Target, a winged helix-turn-helix domain-containing protein from Arcobacteraceae: MANNQDDILTYLKNGNVISPAVAAHEFNCYCLAAVIKKLRDKGNEILAREIPGTRTKEYYMELSGE

Starting nanobody, numbered sequentially rather than by an antibody scheme: EVQLVESGGGVVQPGGSLRLSCAASGFTISSATMYWYRQAAGIERELIASIPRNGITLYVDSVKGRFTISRDNSENTMYLQMNSLRAEDTGLYYCAAFGRQRRTGKMQDYWGQGTLVTVSS

Predicted complex (target, then binder):
């Protein structure tokens, strides 16, 4: 009984960038934008950008500098 | 400073193969999503393949099955194996990275200078 919201949040907090294809393949998540909205509604600061040269969005977090 | 340096481009006949390399310095490639782009004359630069930190590699339909992206973290180098090359694959090939700045933790795009691939009979 995996919670893909929590799994995706952990993935993002580990410094990874998630795309719709990664979400589908790695997390069985086919509505990434909806999951991101839910995570943002819970107070997570999740950013988006279009992958250069495409209309595809990727999502990521800014983390504190190391 | 971050640098991405492509190499391995050249002239090949249709049906031939080339392996491109993207050597990185100033950051660790395992910490970033890495990309290959190409640009033919008179056309906007297009994404052709990507490899995330963790997860599945992605390809555009025009290269799927012919090109393979990979990386060697011990050499801090990304590769693009190009097989069954066609005339329409001719162009300038760039590597790129979307990675985290050490100081700020902010994500930033980095670009290489490109390596030329010419497929001609």
């Amino acid at each position: 009984m995996a919670n893909n919201q929590d799994d995706i949040l952990t993935y993002l907090k580990n410094g990874n960038v998630i795309s719709p294809a990664v979400a589908a393949h790695e997390f069985n998540c086919y509505c990434l934008a909806a999951v991101i909205k839910k995570l943002r509604d819970k107070g997570n600061e999740i950013l988006a950008r279009e992958i250069p040269g495409t209309r595809t969005k990727e999502y990521y977090m800014e983390l504190s500098g190391e | 400073e971050v640098q991405l340096v492509e190499s391995g481009g050249g002239v090949v006949q249709p049906g031939g193969s080339l392996r491109l390399s993207c050597a990185a310095s100033g950051f660790t490639i395992s910490s970033a999503t890495m990309y290959w782009y190409r640009q033919a004359a008179g056309i906007e630069r297009e994404l052709i393949a990507s490899i995330p930190r963790n997860g599945i590699t992605l390809y555009v339909d025009s290269v799927k099955g012919r090109f393979t992206i990979s990386r060697d973290n011990s050499e801090n180098t990304m590769y693009l194996q190009m097989n069954s090359l066609r005339a329409e694959d001719t162009g300038l090939y760039y590597c790129a990275a979307f990675g985290r700045q050490r100081r700020t933790g902010k994500m930033q795009d980095y670009w290489g200078q490109g390596t030329l691939v010419t497929v001609s009979s």

The site spans helices, strands and loops of the target. The nanobody's CDR2 lies against target Tyr11, Asn14 to Asn16, and a helix bearing Ala21, His25 and Glu26. CDR3 covers target Val17, Arg49 and the stretch from Tyr60 onward. CDR1 reaches target Arg49 and Glu58, while framework residues meet the loop carrying target Pro52 and Thr54. Every structure and outcome here is a computational prediction, not an experimental measurement.

The first mutant, Asn54→Gln in CDR2, gives a predicted gain. Both residues hydrogen-bond to target Asn16 and, through their backbone, to target Tyr11, but the packing shifts from Tyr11 to Asn16. The extra methylene may let the amide settle more comfortably against its partner. This design becomes the current lead.

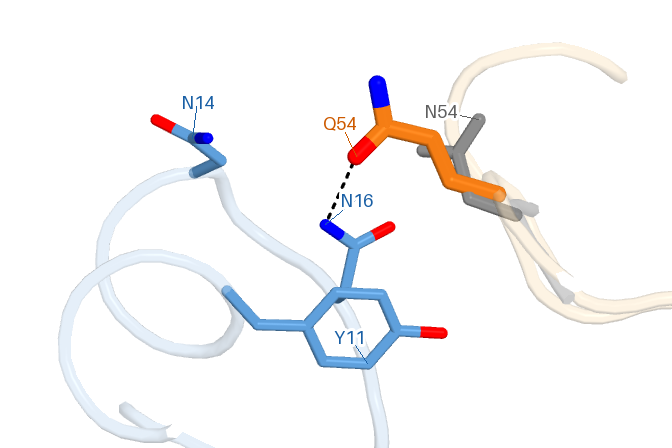
Asn54→Gln is shown with the old side chain in gray, the new one in orange, and target Tyr11, Asn14 and Asn16 in blue. In every panel, a dashed line is a polar contact in that particular model; the text counts only contacts that most of the models share.

Asp109→Lys in CDR3 brings a large predicted loss. Aspartate forms a salt bridge with target Arg49, and lysine would put a positive charge beside that arginine. Repulsion is a likely cause, though the mutant has no reliable pose to inspect.

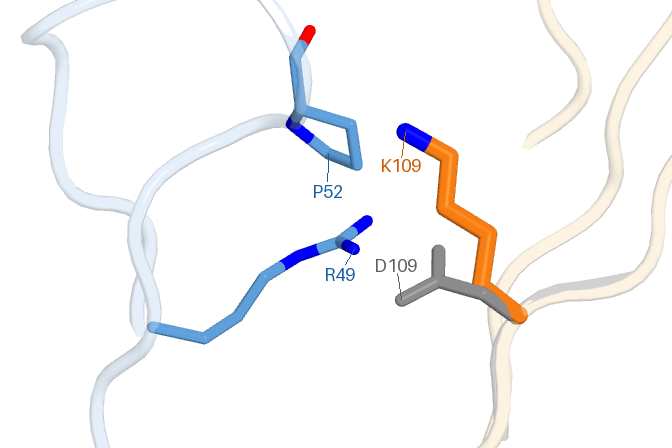
Asp109→Lys is laid onto the earlier design's pose, beside target Arg49 and Pro52.

Asp109→Pro also falls far below the current lead in silico. Its placement on the target is uncertain, but proline has no polar side chain to offer target Arg49, and its ring may also distort the base of CDR3.

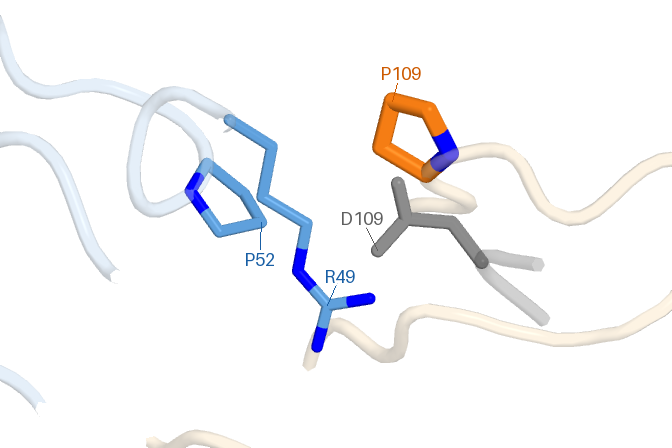
Asp109→Pro appears with target Arg49 and Pro52.

With Phe98→Ile in CDR3, the predicted loss is large. Phenylalanine rests against target Val17, Arg49 and Tyr60, a surface suited to a flat aromatic ring. The mutant cannot be placed with confidence; a shorter, branched side chain probably fills this space poorly.

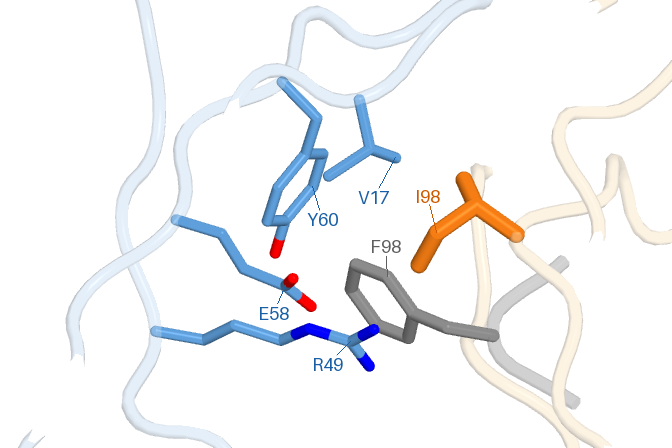
Phe98→Ile is drawn with target Val17, Arg49, Glu58 and Tyr60.

Phe98→Met underperforms badly in silico as well. Methionine still meets target Val17, Arg49 and Tyr60, so the contacts alone do not explain the drop. The ring's rigidity and broad face may supply something a flexible hydrophobic chain cannot.

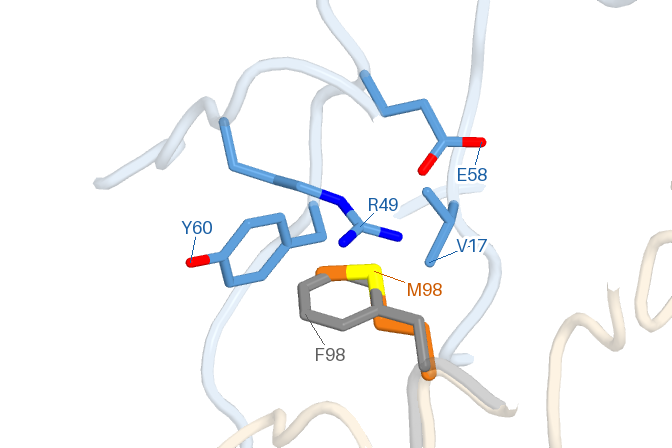
Target Val17, Arg49, Glu58 and Tyr60 accompany Phe98→Met.

Arg100→Leu + Lys106→Asn, both in CDR3, produces a steep predicted loss. In the current lead, Arg100 hydrogen-bonds to the backbone of target Met61 and leans on Leu63, while Lys106 lies against target Glu62. Leucine cannot make that bond, and asparagine is shorter than lysine and uncharged. No dependable pose emerges, and the effects of the two edits cannot be separated.

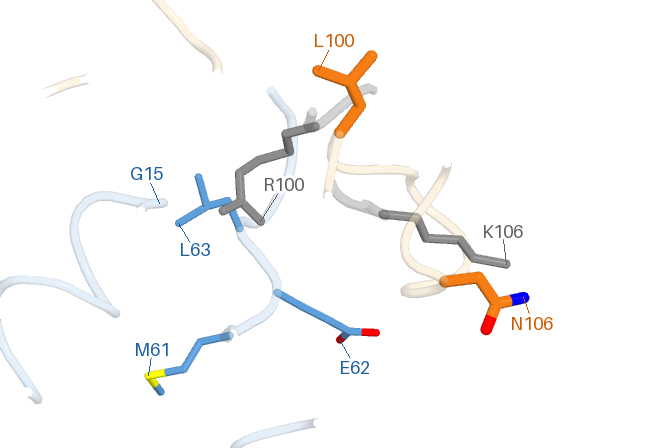
Arg100→Leu + Lys106→Asn is shown with target Gly15, Met61, Glu62 and Leu63.

Arg102→Val in CDR3 leaves the prediction essentially unchanged. Arg102 shares a main-chain hydrogen bond with target Glu66, whereas valine only grazes target Gly65. This contact with the target's very end appears dispensable, and the edit is not kept.

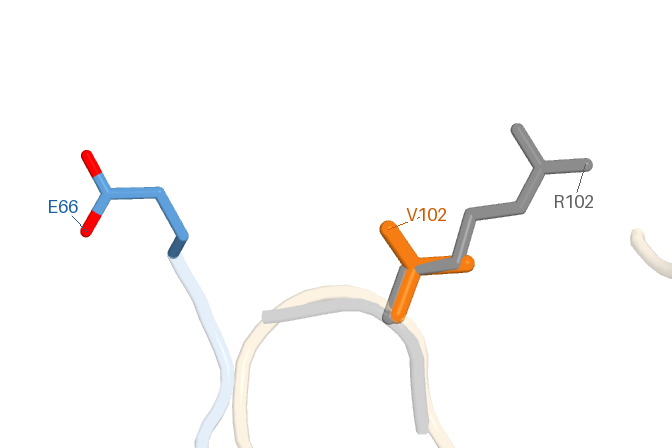
Arg102→Val appears with target Glu66.

Arg53→Pro + Ile56→Gly in CDR2 underperforms in silico. Arg53 hydrogen-bonds to target Asn16 and the backbone of Asn14, while proline merely brushes Asn16. Ile56 sits against target His25 and bonds through its backbone to Glu26, while glycine only skims that helix. Both positions lose contacts, so either could be responsible.

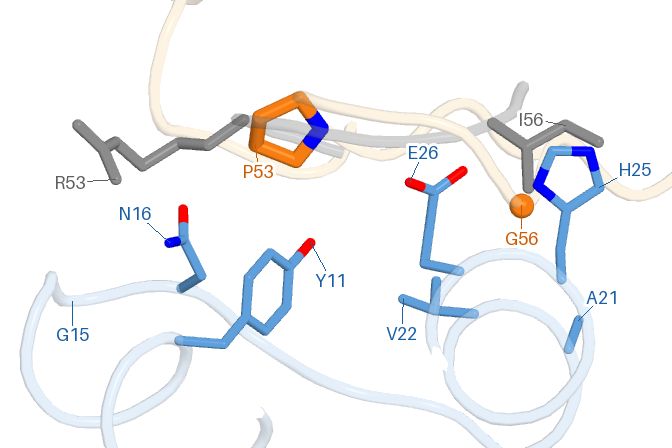
Arg53→Pro + Ile56→Gly is drawn with target Tyr11, Gly15, Asn16, Ala21, Val22, His25 and Glu26.

Thr104→Leu in CDR3 causes a large predicted loss. Threonine has only glancing contact with target Leu63, Ser64 and Gly65, and leucine finds no consistent partner. Nearby, however, binder Arg100 loses its bond to target Met61, and binder Lys106 no longer rests on target Glu62. The bulkier residue may reshape the loop, showing how a peripheral position can matter through its neighbors.

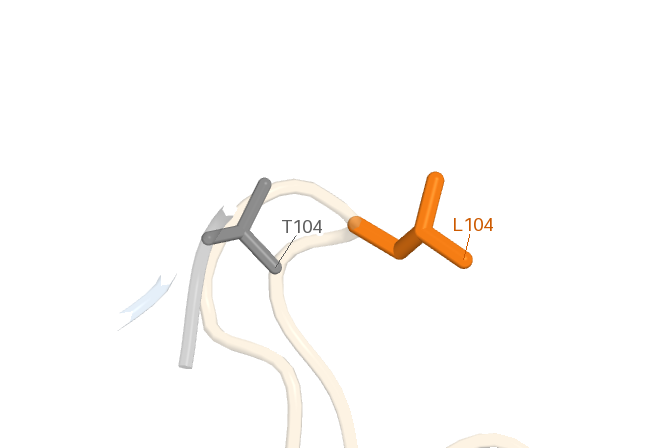
Thr104→Leu is shown with the old binder laid onto the new pose.

Arg53→Pro + Phe98→Arg trails the current lead by a wide margin in silico. No trustworthy pose results. The pair removes the side chain that bonds to target Asn14 and Asn16 and trades an aromatic ring for a positive charge near target Arg49; both changes plausibly hurt.

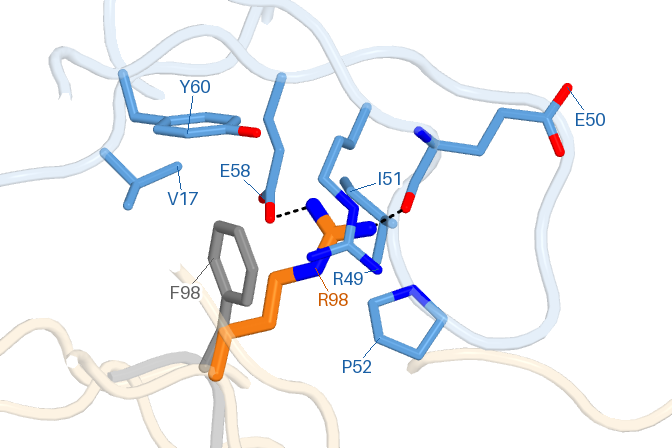
Phe98→Arg appears with target Val17, Arg49 to Pro52, Glu58 and Tyr60.

For Phe98→Asp, the result is another large predicted loss. An acid might seem a natural partner for target Arg49, but the complex cannot be modelled confidently. Aspartate probably cannot replace the ring's packing against target Val17 and Tyr60, and burying a charge is costly.

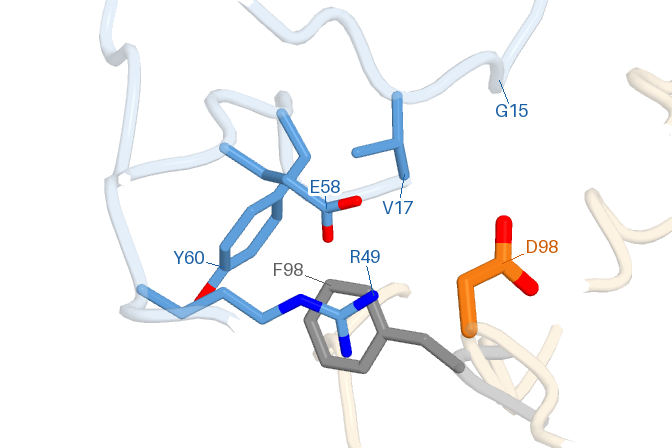
Phe98→Asp is shown with target Gly15, Val17, Arg49, Glu58 and Tyr60.

Tyr35→His + Arg53→Gln, in CDR1 and CDR2, underperforms severely in silico. Tyr35 hydrogen-bonds to target Arg49 and Glu58, which the shorter histidine may not reach. Glutamine likewise has less reach than arginine toward target Asn14 and Asn16. With the pose unresolved and the edits combined, neither can be singled out.

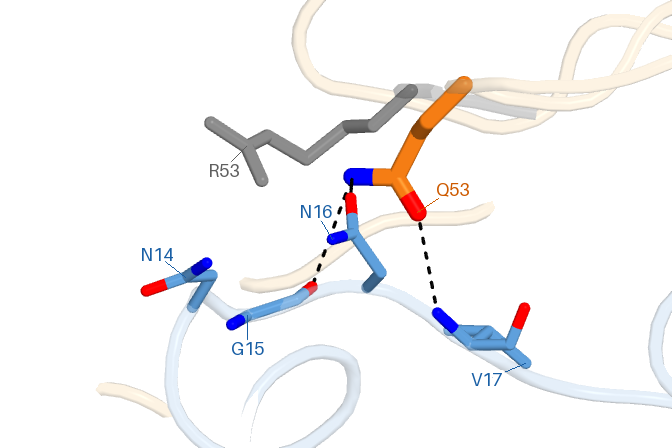
Arg53→Gln is drawn with target Asn14, Gly15, Asn16 and Val17.

Leu58→Val + Asp109→Thr, in CDR2 and CDR3, outperforms the current lead in silico. Valine preserves leucine's contact with target Ala21 using a smaller side chain, and threonine replaces the salt bridge to target Arg49 with a hydrogen bond. A neutral polar partner therefore seems sufficient for that arginine, although the gain could come from either edit. Both join Gln54 in the current lead.

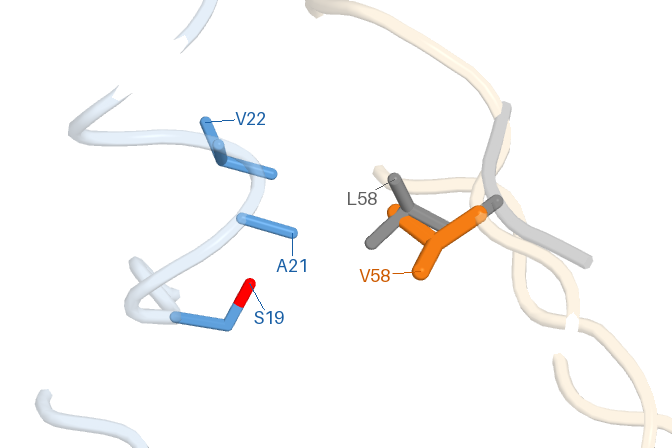
Leu58→Val appears with target Ser19, Ala21 and Val22.

Lys106→Arg in CDR3 is about neutral in silico. Either residue lies against target Glu62, suggesting that these long, positively charged side chains serve equally well beside the acid. Lysine stays.

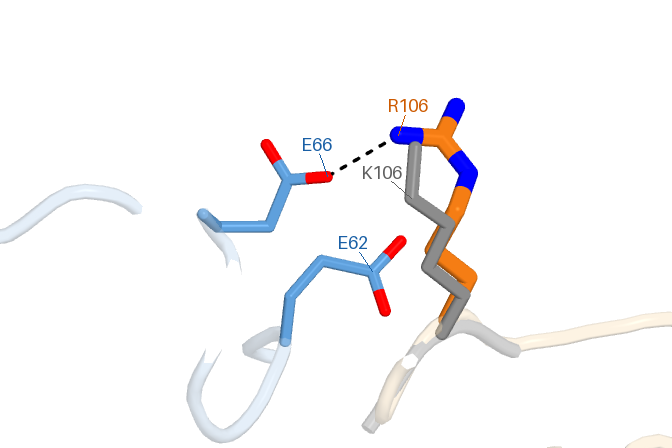
Lys106→Arg is shown with target Glu62 and Glu66.

Gly105→Ala in CDR3 makes no clear predicted difference. Glycine lightly touches target Glu62 and Leu63, and alanine only Glu62. Binder Arg100 loses its bond to the backbone of target Met61, which suggests that this bond alone is not decisive and does not fully explain the loss with Leu104. The current lead keeps glycine.

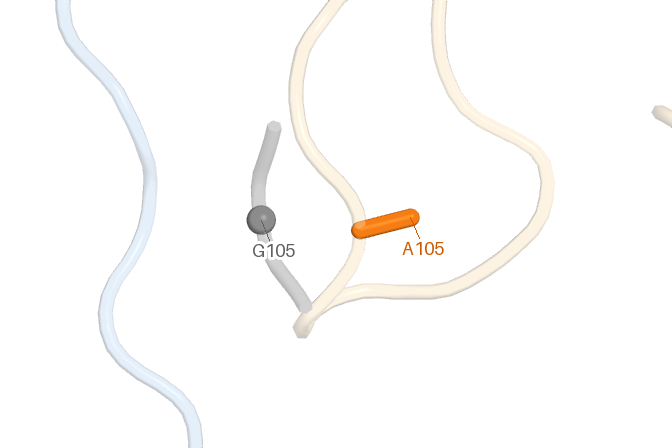
Gly105→Ala is shown with the old binder laid onto the new pose.

Arg53→Glu + Phe98→Trp yields a large predicted loss. Glutamate gives up arginine's bonds to target Asn14 and Asn16 and its contact with Gly15, instead lying against Asn16 and Val17 and bonding to the Val17 backbone. Tryptophan keeps phenylalanine's packing partners. Elsewhere, binder Gln54 loses its bond to target Asn16, binder Pro52 meets target Val22, and binder Thr104 gains a main-chain bond to target Gly65. The reversed charge, the larger ring or both may shift the interface, and the new contacts apparently do not compensate.

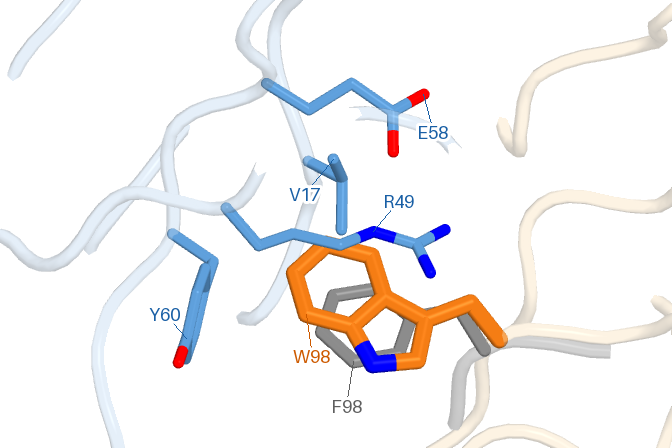
Phe98→Trp is drawn with target Val17, Arg49, Glu58 and Tyr60.

The best design carries Asn54→Gln + Leu58→Val + Asp109→Thr. It far outperforms the starting nanobody in silico, and its interface is predicted with confidence.

Its sequence: EVQLVESGGGVVQPGGSLRLSCAASGFTISSATMYWYRQAAGIERELIASIPRQGITVYVDSVKGRFTISRDNSENTMYLQMNSLRAEDTGLYYCAAFGRQRRTGKMQTYWGQGTLVTVSS

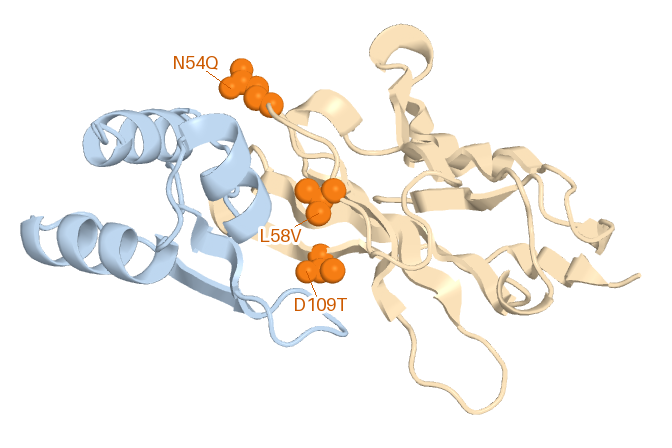
The whole final complex is shown with the target in pale blue, the binder in pale orange, and side chains that differ from the start as orange spheres.

Against this target, the predictions favor a binder built around target Arg49 and its neighbors. Binder position 98 prefers phenylalanine against target Val17, Arg49 and Tyr60: isoleucine, methionine and aspartate each fare far worse, as do paired edits containing arginine or tryptophan. Binder position 109 favors a small hydrogen-bond acceptor, threonine or aspartate, and disfavors lysine and proline. Binder Tyr35 completes this polar network, though it is never changed alone.

In CDR2, the favored arrangement has Gln54 bonding to target Asn16, with hydrophobic Ile56 and Val58 on the target helix. Binder Arg53 is best retained, since every mutant replacing it underperforms, albeit always alongside another edit. Framework Tyr37, Leu47 and Trp111 cover the target's Pro52 to Thr54 loop but remain untested.

Along CDR3, the predictions support keeping Arg100 and a long basic residue at 106, and they tolerate valine at 102 or alanine at 105. They argue against leucine at 104, where a residue with little direct contact appears to help hold its neighbors on the target.